# Mutations in a minibinder against an ArsR family transcriptional regulator

The target is an ArsR family transcriptional regulator from Arthrobacter.

Target sequence: MENPVTRAKTPSTVPAQRPPWTFLTNHGHVLLAVTANSRALVEDIAATVGITARATLHILADLEDAGYLQRVREGRRTRYVVQPTQHFRHPATAHQEIGALLAIFTPTNVTPPKESS

Starting binder sequence: SNMTPKEEAERLAKEIMESGKTAEIISDLIKNNDDNYAGWQVVNIARLLRKYGRRDKLLEILAYLKELQKEKPDSKSVKLMIQLVKDQLQ

Co-folded model of the target and the binder:
Amino acid sequence: MENPVTRAKTPSTVPAQRPPWTFLTNHGHVLLAVTANSRALVEDIAATVGITARATLHILADLEDAGYLQRVREGRRTRYVVQPTQHFRHPATAHQEIGALLAIFTPTNVTPPKESS
Amino acid sequence: SNMTPKEEAERLAKEIMESGKTAEIISDLIKNNDDNYAGWQVVNIARLLRKYGRRDKLLEILAYLKELQKEKPDSKSVKLMIQLVKDQLQ
């Protein structure tokens, strides 16, 4: 059952460079990355988030299926449109729109927005 | 009038389930689009086929992609699509 290779206490794990947990899931990080660059290649998103292209595509499909983003064809290229009015999925936060999350990580030091009205 | 990429994947999945033209449909998708778009559509199609219990069609796509891999052994996109389809067979 136990395999020394499987249970190896290799020195490579001595310095824990990654925290054991983080506040956002990879879905959150992918959504933020797409918001920051609406024309990002899958490989660029994957590198930014620190996951594989395979994982990135599953996450993108999840986000699209749930309505958090849509693709718009621009000739041969695709641009992503994020839907900030969609709500969070977890029941504890479902009363909030995802735009609240996006706003936290968007530069906020621009001139205060005036209502267009 | 124009079909969104998500709606297109739904149409292609339906066509695959209703016809014997799985390989032709996937081949056309790959030939006519860049790798990002094709990979995204393949994962959407595969997820729909799993949702509708069409393991037989997932295996047909996988068989085609494995033949394509023989023709393009260095293709990262073909390797990725194989992984994405296999993920729905588990």
């Amino acid at each position: 059952m136990e395999n020394p290779v499987t249970r190896a206490k290799t020195p490579s794990t001595v310095p824990a460079q990654r925290p054991p947990w983080t506040f956002l899931t990879n879905h959150g990080h992918v959504l933020l990355a797409v918001t920051a660059n609406s024309r990002a290649l899958v490989e660029d998103i994957a590198a930014t988030v620190g996951i594989t292209a395979r994982a990135t595509l599953h996450i993108l499909a999840d986000l699209e299926d749930a309505g958090y983003l849509q693709r718009v064809r621009e000739g041969r290229r695709t641009r992503y449109v994020v839907q900030p009015t969609q709500h969070f999925r977890h029941p504890a936060t479902a009363h909030q729109e995802i735009g609240a999350l996006l706003a936290i990580f968007t530069p906020t030091n621009v001139t205060p927005p005036k209502e267009s009205s | 009038s124009n079909m969104t990429p998500k709606e297109e994947a739904e149409r292609l999945a339906k066509e695959i389930m209703e016809s014997g033209k799985t390989a032709e449909i996937i081949s056309d998708l790959i030939k006519n689009n860049d790798d990002n778009y094709a990979g995204w559509q393949v994962v959407n199609i595969a997820r729909l086929l799993r949702k509708y219990g069409r393991r037989d069609k997932l295996l047909e796509i996988l068989a085609y992609l494995k033949e394509l891999q023989k023709e393009k052994p260095d293709s990262k996109s073909v390797k990725l699509m194989i992984q994405l389809v296999k993920d729905q067979l588990q």

All structures and outcomes described here are computational predictions, and none has been tested by experiment.

## Q to N at position 41

Mutating Q to N at position 41 of the starting binder makes predicted binding much weaker. Q41, in the binder's third helix, hydrogen bonds to target R71, whereas N41 hardly reaches it. The amide is retained on a side chain one carbon shorter, which suggests that reach matters here. New contacts with target R73 and R76 do not compensate, and the starting design remains the incumbent, the best design so far.

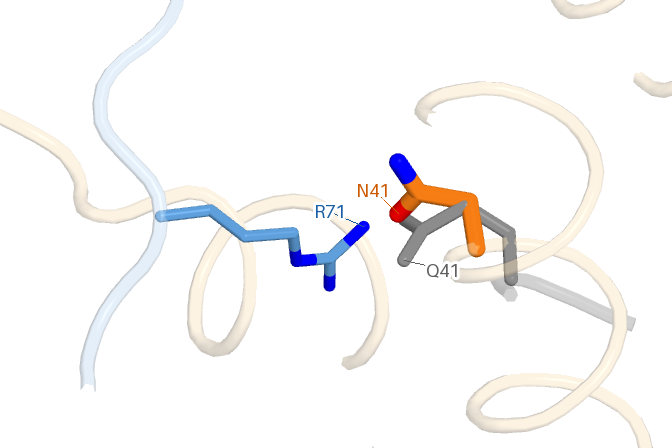
Q to N at position 41 beside target R71, with the old side chain in gray, the new one in orange and the target in blue. Only one of the repeated predictions is pictured each time, with dashes for its possible hydrogen bonds; a bond that most other predictions lack is treated as absent in the text.

## P to Y at position 5

Computed binding goes down sharply with P to Y at position 5. In the binder's first helix, P5 rests against target R71. Y5 extends this contact to target V72, R73 and T78 and hydrogen bonds to T78, but binder Q41 loses its hydrogen bond to target R71, as does binder R47 to the backbone of target H58. The large ring may shift the binder at their expense. The mutation is dropped.

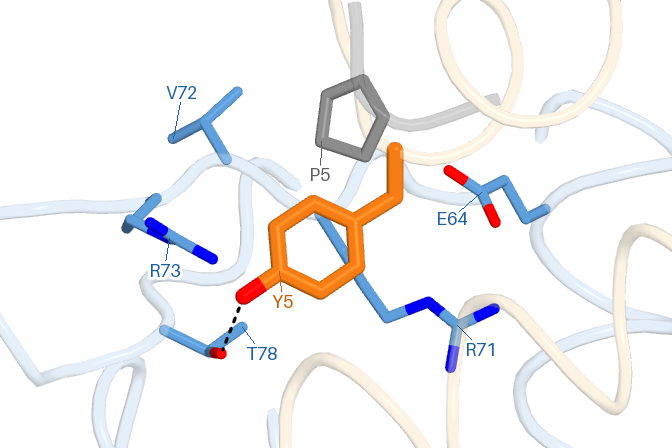
P to Y at position 5, with target E64, R71, V72, R73 and T78.

## T to I at position 4

The mutation T to I at position 4 is predicted to improve binding. T4 lies in a binder loop and makes no lasting contact, while I4 packs against target Q70, plausibly helped by its larger nonpolar surface. Neighboring binder M3 gains packing and a backbone hydrogen bond with target R73, which also forms a salt bridge with binder D34. Although binder R47 loses its hydrogen bond to the target H58 backbone, this design becomes the incumbent.

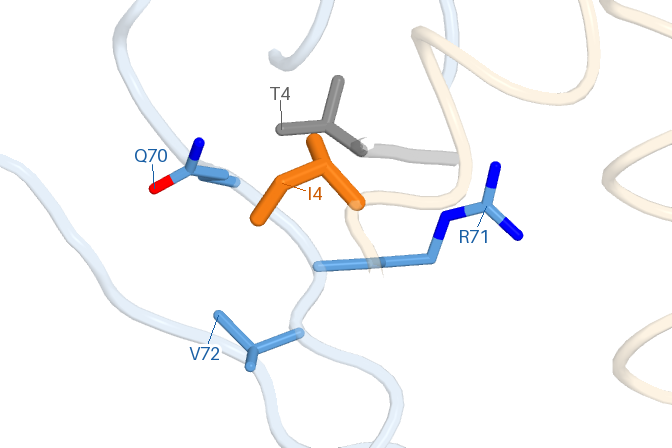
T to I at position 4, with target Q70, R71 and V72.

## W to N at position 40

With W to N at position 40, computed binding goes up. In the starting design, W40 of the third helix contacts target L57, L60, E64, L69, R71 and Y80 and hydrogen bonds to E64. The much smaller N40 packs only against L57 and R71 and hydrogen bonds to Y80.

Elsewhere, target R73 trades its contacts with binder M3 and its salt bridge with D34 for a salt bridge with binder E8, and the backbones of binder K31 and N33 hydrogen bond to target R76. A compact polar residue may let the binder settle in a way that outweighs the lost packing. N40 is carried forward with I4.

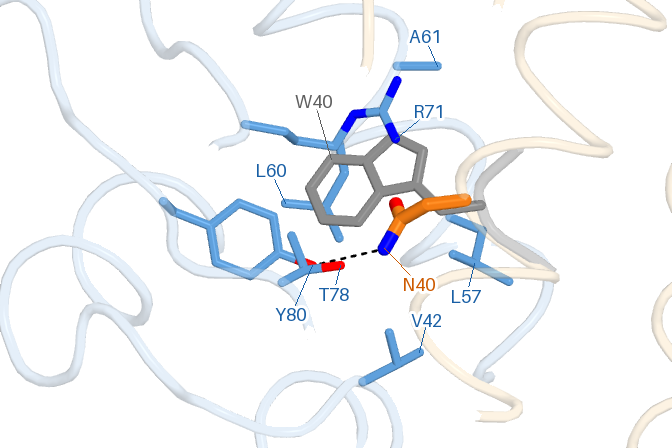
W to N at position 40, among target residues including L57, L60, R71 and Y80.

## N to D at position 36

Predicted binding is about the same after N to D at position 36. In the binder's third helix, both residues lie against target L41 and V42 and hydrogen bond to the V42 backbone. D36 lacks the hydrogen bond that N36 makes to target E43, as expected when a carboxylate replaces the donor amide. The shared shape and backbone contact appear to matter more. The incumbent keeps N36.

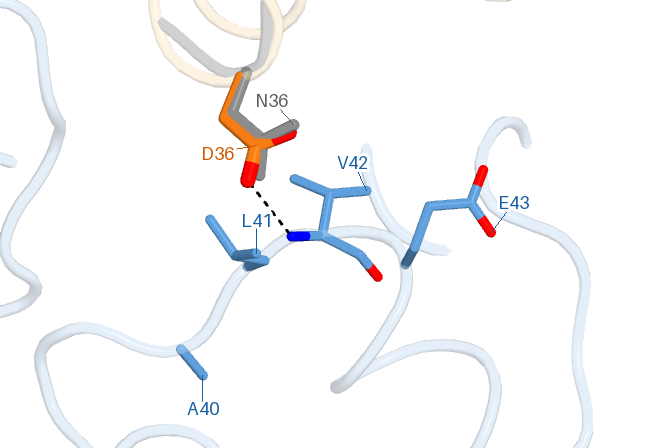
N to D at position 36, with target A40, L41, V42 and E43.

## N to K at position 33

Changing N to K at position 33 is predicted to impair binding severely. N33, in a binder loop, hydrogen bonds to target R73 and, through its backbone, to target R76. The mutant cannot be placed reliably on the target, so its contacts are unknown. Repulsion between lysine and these arginines is a possible cause, but there is no dependable structure to confirm it. The incumbent stands.

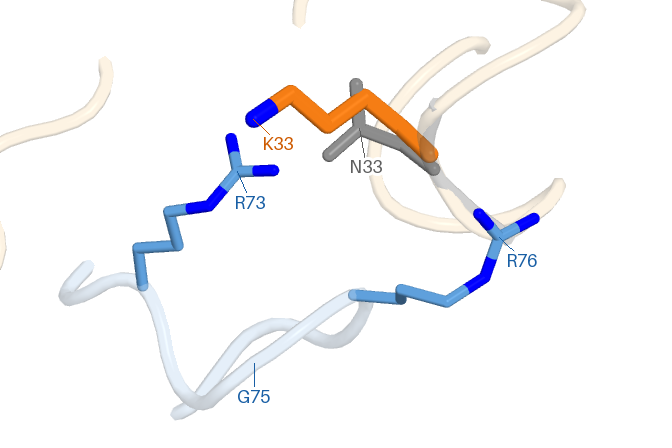
N to K at position 33, with the variant overlaid on the earlier design's pose beside target R73, G75 and R76.

## Y to L at position 37

The design with Y to L at position 37 has far weaker predicted binding. Y37, in the third helix, hydrogen bonds to target R73 and packs against R73 and T78, while L37 only grazes this surface. Hydrogen bonds from binder N32 to target R76 and from binder N36 to target E43 also disappear. Leucine probably lacks the reach and flat face needed to lie along an arginine, and it has no hydroxyl. Y37 is retained.

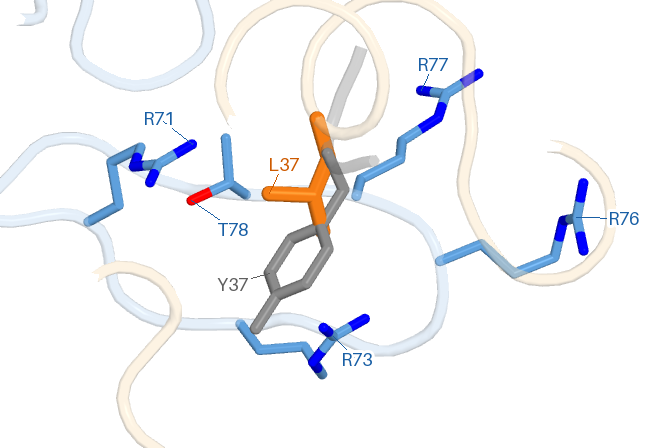
Y to L at position 37, with target R71, R73, R76, R77 and T78.

## N to D at position 40

Computed binding falls steeply on mutating N to D at position 40. Like N40, D40 contacts target R71 and hydrogen bonds to target Y80, and it adds a hydrogen bond to target T78. However, target L57 loses its packing with both this position and binder V43. Since the side chains are similar in size, the likely problem is a charge that is costly to bury beside leucine. The incumbent keeps N40.

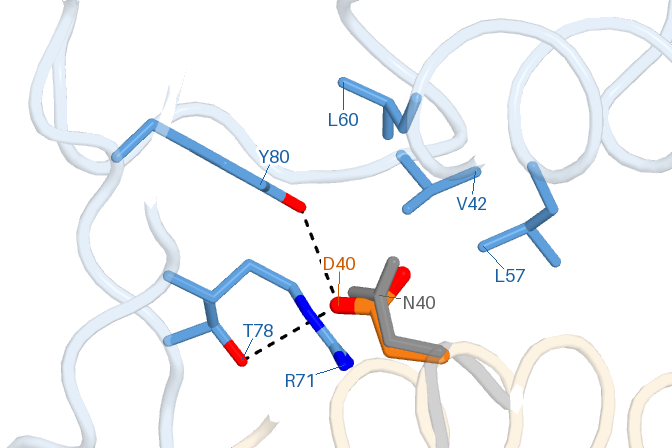
N to D at position 40, among target residues including L57, R71, T78 and Y80.

## N to Y at position 36

Predicted binding is much weaker with N to Y at position 36. Binder N36 fits against target L41 and V42, hydrogen bonding to the V42 backbone and to target E43. The placement of the mutant is too uncertain for its contacts to be read. Given that aspartate is tolerated, the site may simply be too tight for an aromatic ring. The mutation is not kept.

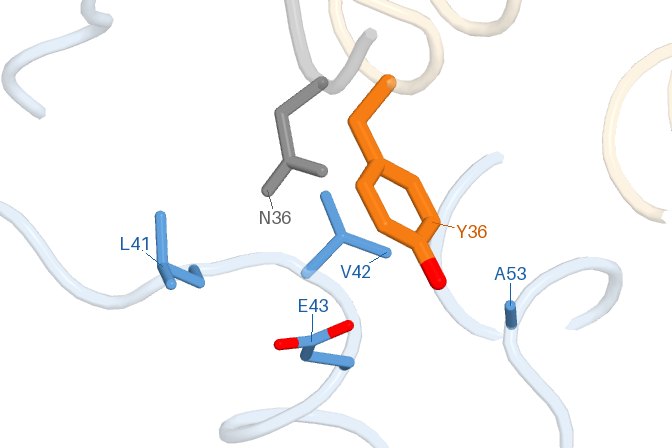
N to Y at position 36, with target L41, V42, E43 and A53.

## L to F at position 84

A large drop in computed binding follows L to F at position 84. L84, in the binder's fifth helix, sits against R54, L57 and H58 of a target helix. F84 keeps L57 and H58 but loses R54, and distant contacts go too, including those of binder P5 and E8 with target R73. The rigid ring may fit the helix surface less well and tilt the binder. L84 stays.

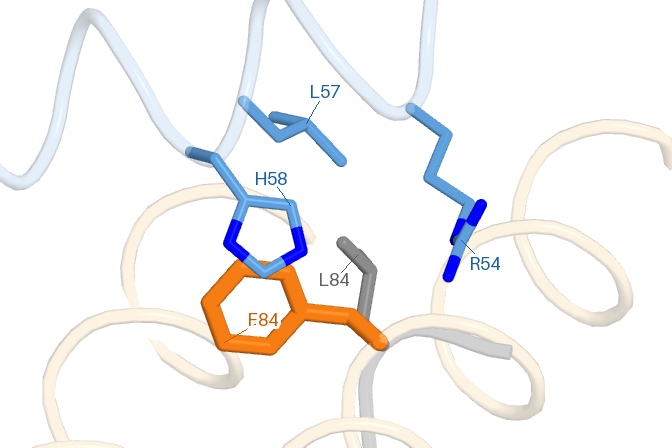
L to F at position 84, with target R54, L57 and H58.

## Q to R at position 41

Mutating Q to R at position 41 is predicted to impair binding greatly. Binder R41 forms a salt bridge with target E64, but it replaces the hydrogen bond between Q41 and target R71 with a close approach of positive charges. The salt bridge from binder D34 to target R77 is also lost. Repulsion and extra length probably outweigh the new pairing, and the incumbent is unchanged.

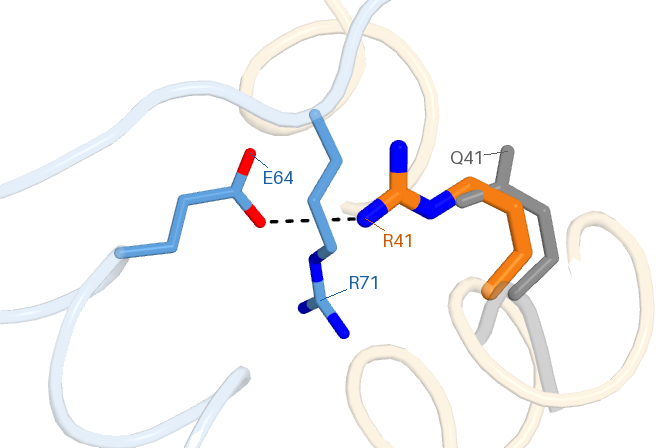
Q to R at position 41, with target E64 and R71.

## N to Q at position 44

Predicted binding is stronger with N to Q at position 44. In the incumbent, N44 of the third helix only brushes target A61, E64, D65 and R71. Q44 hydrogen bonds to E64 and D65, apparently because the extra carbon brings its amide within range of these carboxylates. Binder R47 also gains a hydrogen bond to target H58, while binder Y37 loses its packing against target T78. Q44 joins I4 and N40 in the new incumbent.

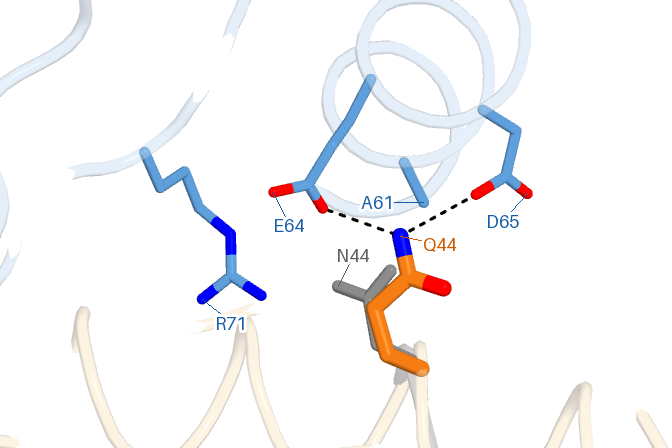
N to Q at position 44, with target A61, E64, D65 and R71.

## P to Q at position 5

With P to Q at position 5, computed binding goes down by a wide margin. Binder P5 now lies along target R71, V72 and R73. Q5 keeps this packing and adds hydrogen bonds to target T78 and the R71 backbone, but binder K31 and D34 lose contacts with target R76, and binder Q44 loses its bond to target D65. As with tyrosine, a larger residue seems to gain local contacts while disturbing the wider fit. P5 is retained.

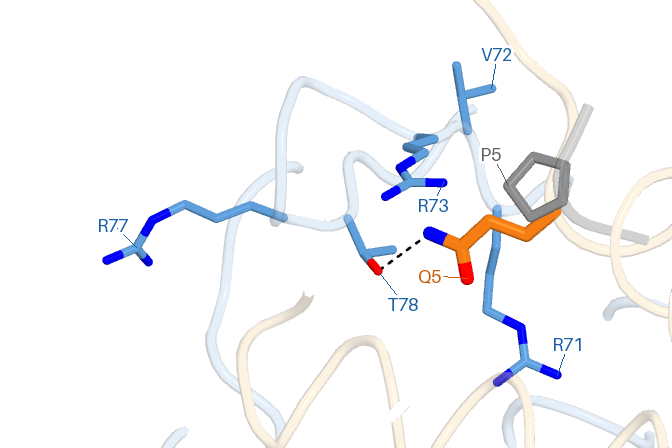
P to Q at position 5, with target R71, V72, R73, R77 and T78.

## Q to E at position 83

The mutation Q to E at position 83 leaves computed binding essentially unchanged. In the binder's fifth helix, either side chain rests against target R54. A negative charge might be expected to suit the arginine, but no salt bridge appears, which may explain the lack of benefit. The incumbent keeps Q83.

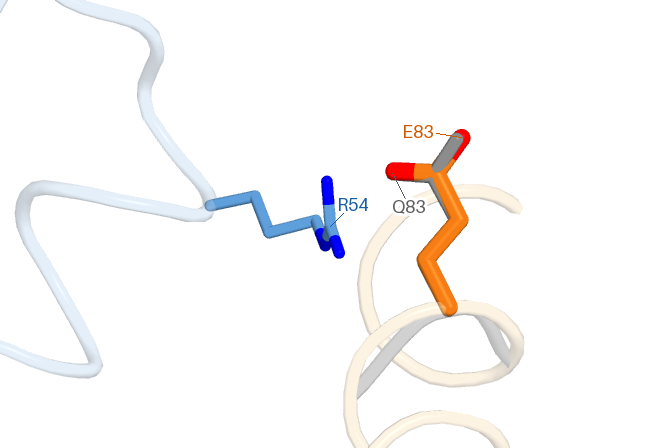
Q to E at position 83, with target R54.

## N to H at position 40

Predicted binding holds roughly level with N to H at position 40. Binder H40 preserves the packing against target L57 and R71 and the hydrogen bond to target Y80, and it adds packing against target L60, T78 and Y80. Taken with tryptophan and aspartate, this suggests that a modestly sized, neutral partner for Y80 matters more than contact area. N40 remains in the incumbent.

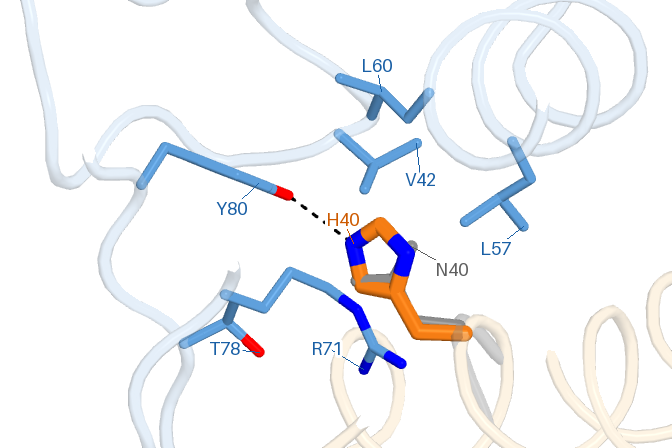
N to H at position 40, among target residues including L57, L60, R71, T78 and Y80.

## E to S at position 8

Computed binding goes down with E to S at position 8. E8, in the binder's first helix, forms a salt bridge with target R73, whereas the short, neutral S8 has no persistent partner. Binder P5 also loses its packing against target V72 and R73, so the salt bridge may help hold this helix against the target strand. The mutation is discarded.

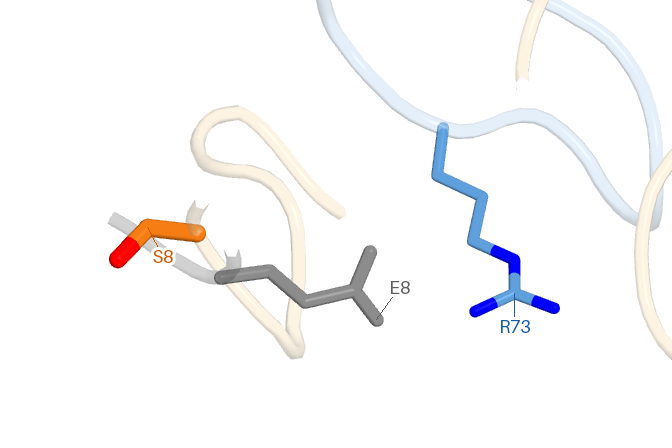
E to S at position 8, with target R73.

## R to A at position 47

Changing R to A at position 47 makes predicted binding far weaker. From the third helix, R47 forms salt bridges with target D62 and D65, lies across target A61 and hydrogen bonds to the side chain and backbone of target H58. A47 keeps none of this. Binder Q41 and Q44 lose their hydrogen bonds as well, suggesting that the long, positive side chain anchors this stretch of helix. R47 stays.

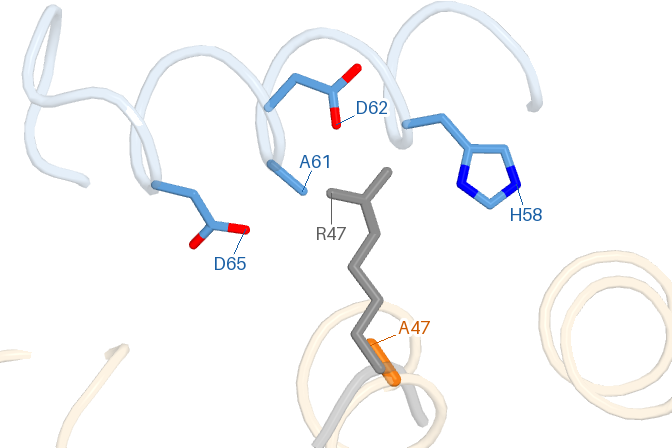
R to A at position 47, with target H58, A61, D62 and D65.

## Q to Y at position 41

The mutation Q to Y at position 41 is predicted to impair binding heavily. Binder Y41 gives up the hydrogen bond to target R71 and finds no stable contact in its place. Hydrogen bonds from binder N36 to target V42 and from binder N40 to target Y80 also break. As shorter, charged and aromatic replacements all fare poorly, the site appears to need both the length and the neutral amide of glutamine. The incumbent is retained.

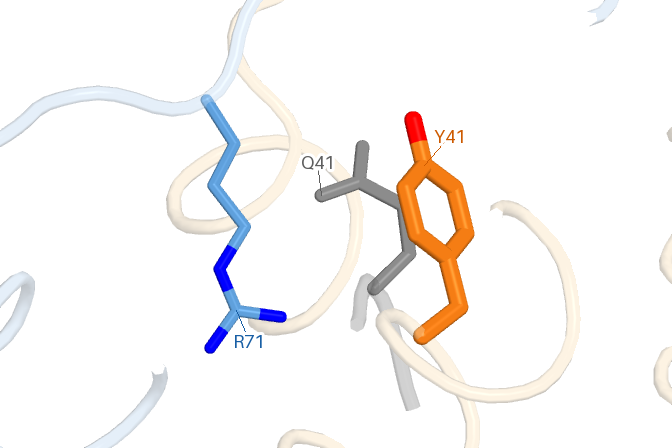
Q to Y at position 41, with target R71.

## The final design and what the target favors

The best design combines T to I at position 4, W to N at position 40 and N to Q at position 44. Its predicted binding is much stronger than that of the starting design, and its interface is modelled with confidence.

Final binder sequence: SNMIPKEEAERLAKEIMESGKTAEIISDLIKNNDDNYAGNQVVQIARLLRKYGRRDKLLEILAYLKELQKEKPDSKSVKLMIQLVKDQLQ

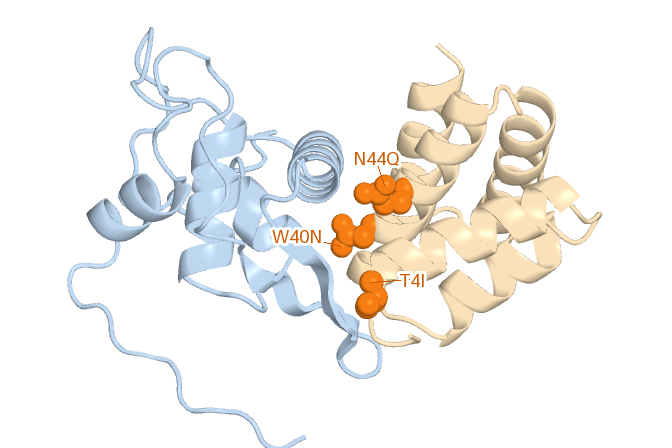
The whole final complex, with the target in pale blue, the binder in pale orange and the side chains that differ from the start as orange spheres.

The predictions favor a largely polar third helix at the center of the binder's interface. Position 36 suits a small residue, N or D, against the target V42 backbone. Position 37 favors tyrosine over leucine beside target R73, and position 40 suits N or H, which touch target L57 while hydrogen bonding to Y80. Glutamine has the reach for target R71 from position 41 and for target E64 and D65 from position 44. Position 47 favors a long, positive side chain facing target D62 and D65.

On one flank, the predictions favor binder P5 and an acidic residue at position 8 against the target strand bearing R71 and R73, with binder N33 beside target R73 and R76. Isoleucine is favored at position 4, although it has no steady contact in the final complex and its lasting role is unclear. On the other flank, binder L84 fits against target R54, L57 and H58, and position 83 accepts Q or E. Binder K6, L80 and D87 also make contacts but are untested.

The predictions disfavor positive charge near the target's arginines at binder positions 33 and 41, negative charge or tryptophan at 40, and larger side chains at 5, 36, 41 and 84. They also disfavor shortening the side chains at 8, 37, 41 and 47. Across these designs, matching length and charge to each site is a better guide to predicted binding than adding local contacts.